The catalytic subunit of bacterial molybdopterin synthase poses a mixed chemical problem. A binder must satisfy the backbone hydrogen bonds of an exposed strand while fitting the nonpolar and charged side chains around it.

Target sequence: MDITLTLAELKKKPGFADNVGMVLVHNGVVRGWSRKDHAPVTSVRVTPDRARMDAICRELEARPGIFCILAEAVEGECRPGDDLLFLVVAGDIRENVKAVFAELLDRIKAEAVIKQECTA

Starting minibinder, 71 residues: DEARQRAALEDVARDGRLTLLRSRAYMDGGIEVVEAVYRINSEPDETALVIIEFDFADPLTYDVTVAYGGQ

The binder's fourth strand pairs with the target's backbone along the stretch from Gly21 to Arg31. Each mutant is compared with the parent sequence, meaning the best design so far. All structures and binding outcomes here are computed, and confirming them would take experiments.

## Mutant 1: Pro59Asp

Q: What does Pro59Asp do in a binder loop?

A: Predicted binding is about the same, so the parent sequence stays. Proline only grazes target Arg31 and Lys36, whereas aspartate contacts target Arg35 and forms a salt bridge with Lys36. Competition from water may limit that bridge's value.

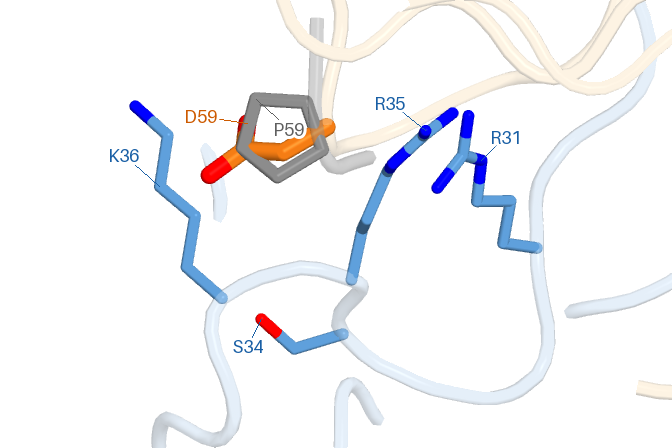
Pro59Asp, with the old side chain gray, the new one orange, and target Arg31, Ser34, Arg35 and Lys36 blue. Dashes in these pictures mark polar contacts in a single prediction; the discussion ignores those that don't recur across predictions.

## Mutant 2: Gly70Asn

Q: How does Gly70Asn, near the binder's end, fare?

A: It is predicted to bind worse. Glycine shares a backbone hydrogen bond with target Gly21, perhaps in a conformation less comfortable for asparagine. The mutant cannot be placed reliably, so this remains a guess.

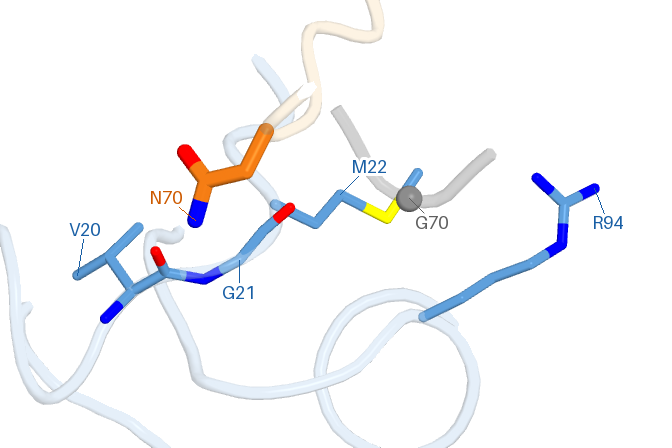
Gly70Asn, overlaid on the parent's pose, near target Gly21, Met22 and Arg94.

## Mutant 3: Arg24Val

Q: What follows from Arg24Val in the binder's first strand?

A: Predicted binding hardly changes, and the edit is not kept. Neither residue touches the target consistently. A salt bridge appears between binder Arg14 and target Asp83, without evident benefit.

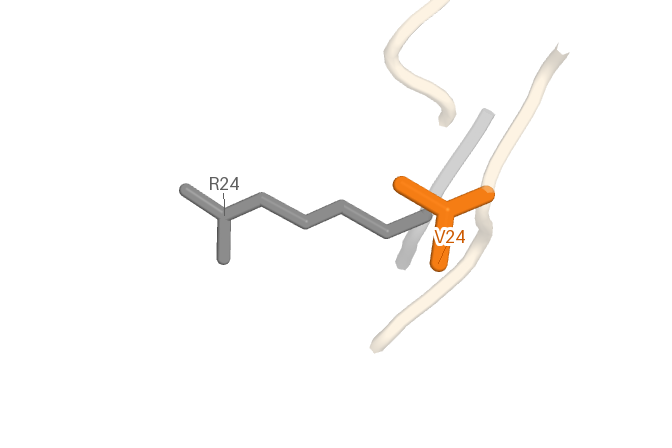
Arg24Val, with no target residue near enough to draw.

## Mutant 4: Gly69Asp

Q: How does the binder's terminal loop respond to Gly69Asp?

A: The mutant is a poorer predicted binder. Glycine brushes target Gly21 and Met22. Aspartate may crowd this spot or restrict the loop, but there is no dependable model of its contacts.

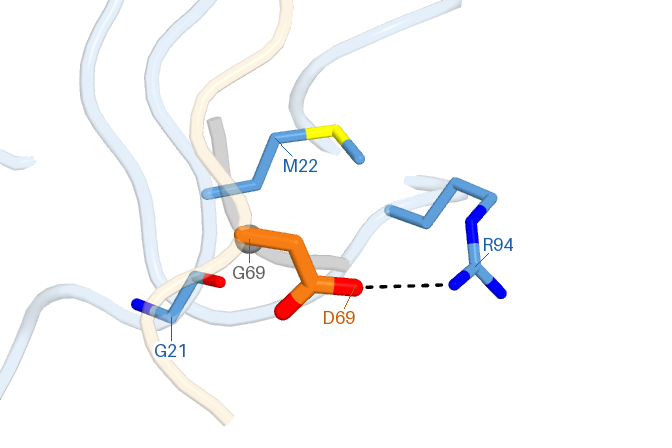
Gly69Asp beside target Gly21, Met22 and Arg94.

## Mutant 5: Leu60Asn

Q: What happens with Leu60Asn, just before the binder's fourth strand?

A: This mutant is predicted to bind worse. Leucine pairs its backbone with target Arg31 and rests against target Val44 and Glu117. Polar asparagine probably sacrifices that packing, although its placement is uncertain.

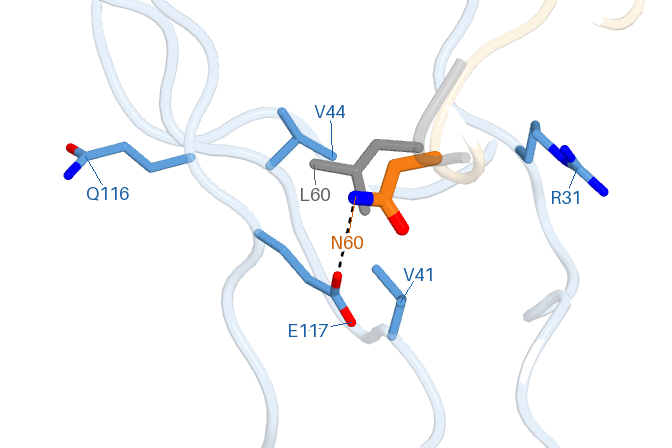
Leu60Asn among target Arg31, Val44 and Glu117.

## Mutant 6: Arg4Ile

Q: What is the effect of Arg4Ile in the binder's first helix?

A: The mutant is a better predicted binder and becomes the parent sequence. Arginine holds a positive charge near target Arg31, while isoleucine makes no persistent target contact in this model. The gain likely comes from removing repulsion.

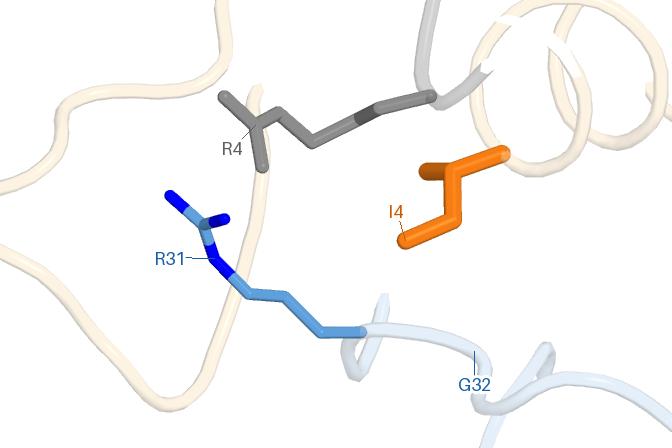
Arg4Ile near target Arg31 and Gly32.

## Mutant 7: Leu60Arg

Q: How does Leu60Arg, in the binder's loop, compare?

A: It is predicted to bind worse. Arginine keeps the backbone bond to target Arg31 and forms a salt bridge with Glu117, but loses leucine's packing against Val44 and Lys115. Binder Asp55 and Asp58 also lose hydrogen bonds to target Arg31. Together with asparagine, this suggests that the position prefers a nonpolar side chain.

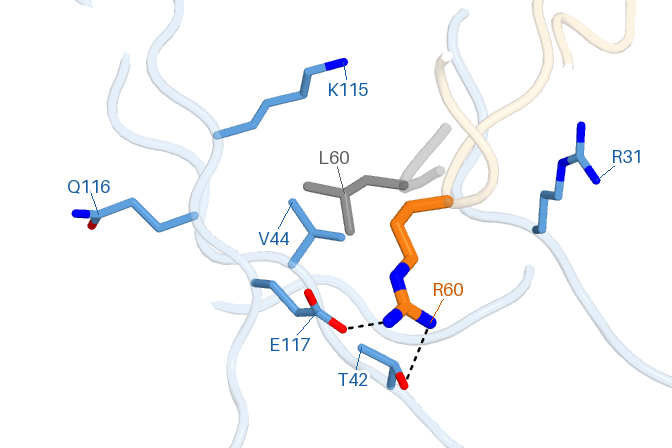
Leu60Arg with target Arg31, Val44, Lys115 and Glu117.

## Mutant 8: Val64Met

Q: What does Val64Met do midway along the binder's fourth strand?

A: It yields a far poorer predicted binder. Valine pairs its backbone with target Asn27, and its branched shape generally suits strands. The longer methionine may upset that pairing, though the mutant's position on the target is unresolved.

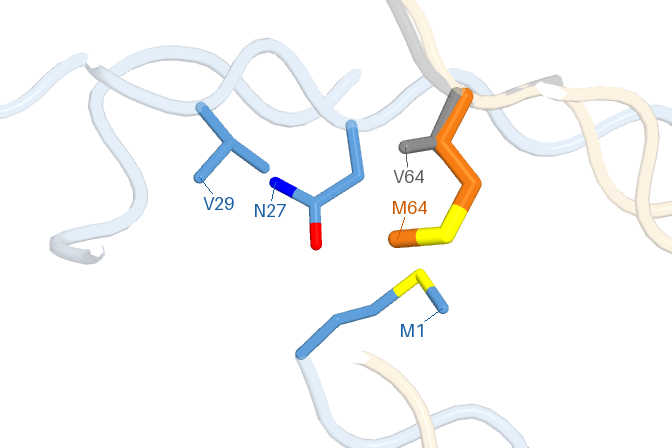
Val64Met near target Met1, Asn27 and Val29.

## Mutant 9: Asp55Tyr

Q: How does Asp55Tyr fare in the binder's third strand?

A: The tyrosine version is predicted to bind worse. Both residues make a backbone hydrogen bond with target Arg31, so the contacts leave the decline unexplained.

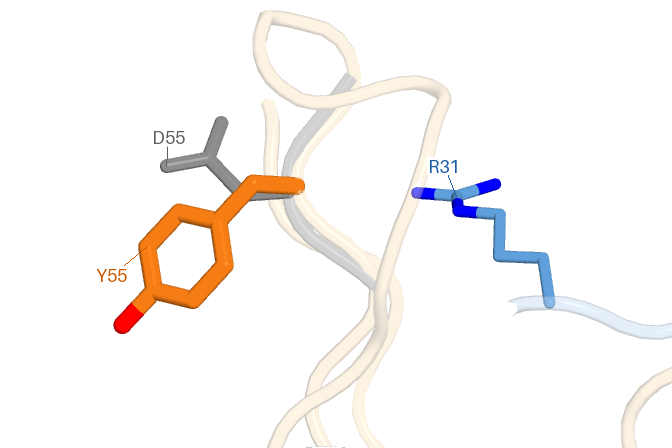
Asp55Tyr beside target Arg31.

## Mutant 10: Asp15Lys

Q: What comes of Asp15Lys, a charge reversal in the binder's first helix?

A: The mutant is predicted to bind far better and becomes the parent sequence. Aspartate sits near the similarly charged target Asp2, whereas lysine lies against target Asp83 and forms a salt bridge. Exchanging repulsion for attraction probably explains the gain, perhaps helped by a new backbone hydrogen bond from binder Gly16 to target Thr4.

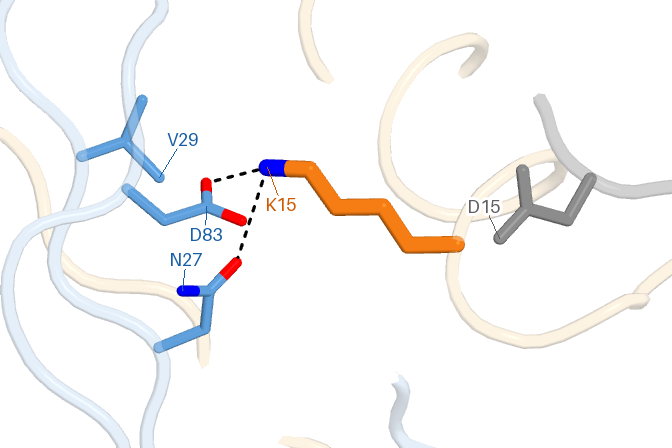
Asp15Lys, with the old binder overlaid on the new pose, near target Asn27, Val29 and Asp83.

## Mutant 11: Tyr62Gln

Q: What does Tyr62Gln do in the binder's fourth strand?

A: The result is a far poorer predicted binder. Glutamine retains the backbone bond to target Val29 and contact with Arg31, but loses tyrosine's packing against Val29. The broad ring seems to cover this surface in a way that a flexible amide cannot.

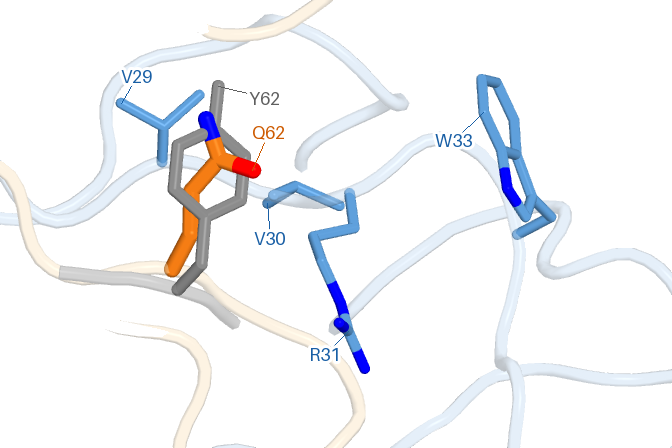
Tyr62Gln with target Val29, Arg31 and Trp33.

## Mutant 12: Asp63Phe

Q: How does Asp63Phe, one position along, compare?

A: It is predicted to bind far worse. Aspartate touches target His26 and forms a salt bridge with Lys109. Phenylalanine touches both, plus target Gly28, but cannot balance the lysine's charge. The added packing apparently fails to replace the ion pair.

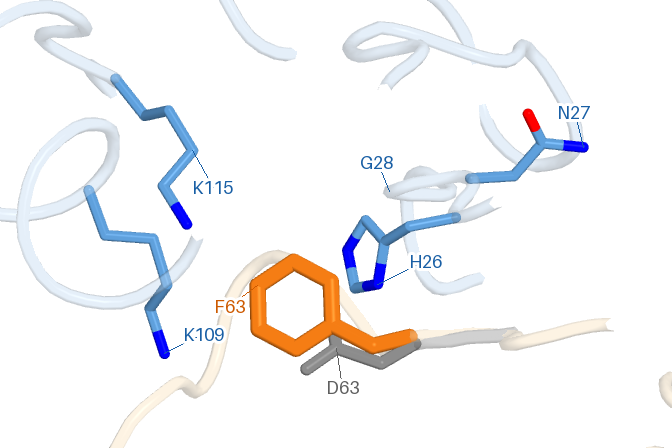
Asp63Phe among target His26, Gly28 and Lys109.

## Mutant 13: Lys15Glu

Q: What comes of Lys15Glu in the binder's first helix?

A: This is a far poorer predicted binder. Glutamate gains a hydrogen bond to the backbone of target Met1, but replaces the salt bridge to Asp83 with a like-charge encounter. Both acids tried here trail lysine, which points to charge as the cause.

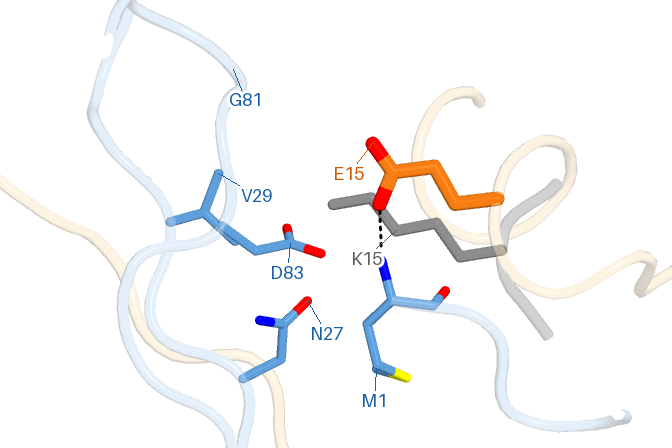
Lys15Glu near target Met1, Asn27 and Asp83.

## Mutant 14: Asp58Glu

Q: What happens when Asp58Glu lengthens an acidic side chain in a binder loop?

A: Predicted binding is essentially unchanged, and aspartate stays. Glutamate keeps the backbone hydrogen bond with target Arg31 but loses the salt bridge to Lys115. That bridge may matter little, or new contacts, including one between binder Glu46 and target Lys11, may compensate.

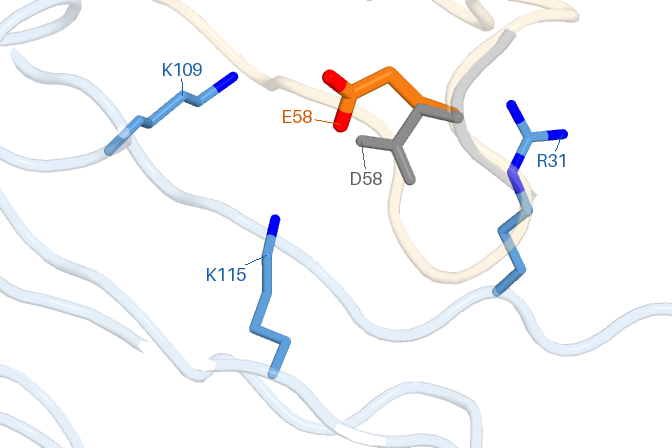
Asp58Glu with target Arg31, Lys109 and Lys115.

## Mutant 15: Gly16Phe

Q: How does Gly16Phe fare at the end of the binder's first helix?

A: Predicted to bind better, it becomes the parent sequence. Glycine's backbone hydrogen bond with target Thr4 gives way to a ring nestled against target Ile3 and Val25. Covering these nonpolar residues plausibly outweighs losing both that bond and the salt bridge from binder Arg17 to target Asp2.

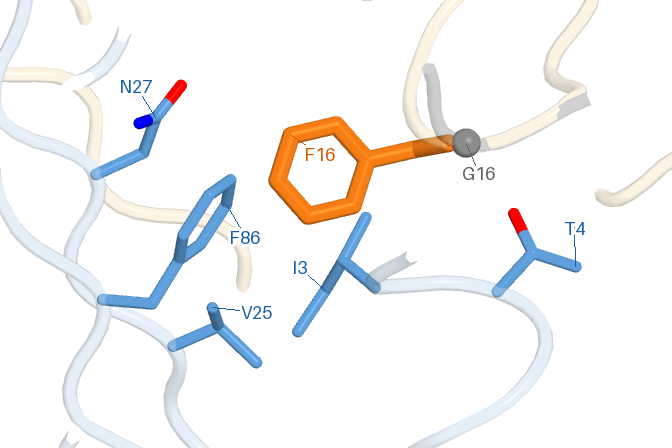
Gly16Phe among target Ile3, Thr4, Val25 and Phe86.

## Mutant 16: Ala67Leu

Q: What does Ala67Leu do in the binder's fourth strand?

A: It is predicted to bind about equally well and is not kept. Alanine skims target Met22, Val23 and Leu24, while leucine makes fuller contact with Met22 and Leu24. The contacts do not reveal why this brings no gain.

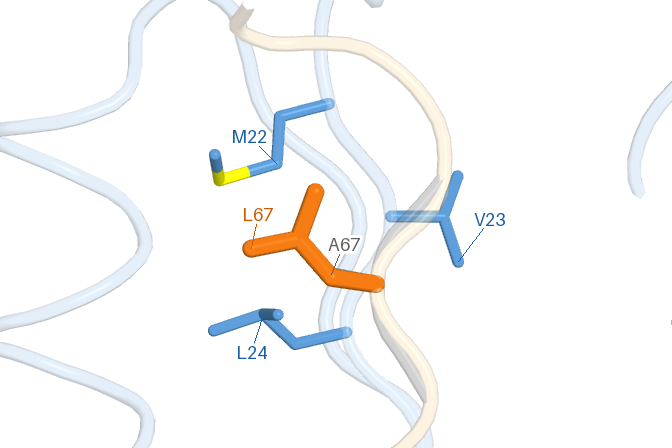
Ala67Leu beside target Met22, Val23 and Leu24.

## What the target wants

The best design carries Arg4Ile, Asp15Lys and Gly16Phe, and is predicted to bind far better than the start, with a confidently modelled interface.

Final sequence: DEAIQRAALEDVARKFRLTLLRSRAYMDGGIEVVEAVYRINSEPDETALVIIEFDFADPLTYDVTVAYGGQ

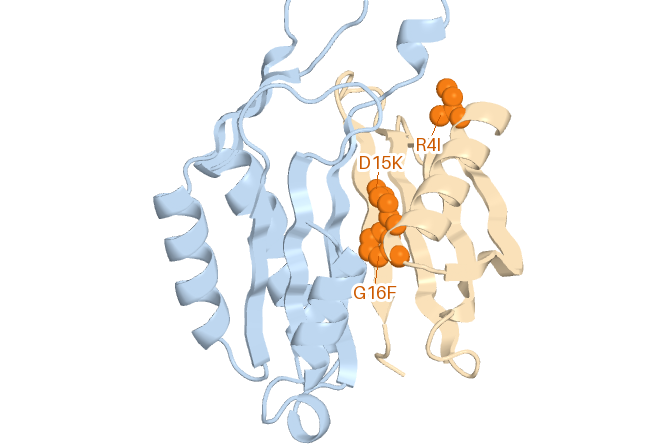
The final complex, with the target pale blue, the binder pale orange and the side chains that differ from the start as orange spheres.

The predictions favor preserving the backbone pairing between binder residues 60 to 70 and the target's exposed strand. Along this binder segment, they prefer nonpolar Leu60 against target Val44, aromatic Tyr62 over target Val29, acidic Asp63 beside target Lys109, compact Val64, and glycines at 69 and 70.

On the binder's helix, they favor an uncharged residue at 4 near target Arg31, a positive one at 15 facing target Asp83, and a large nonpolar one at 16 against target Ile3 and Val25. Binder positions 24, 58, 59 and 67 tolerate the edits tried. The predictions argue against placing like charges together, trading nonpolar packing for polar groups at 60 or 62, and removing the charge at 63.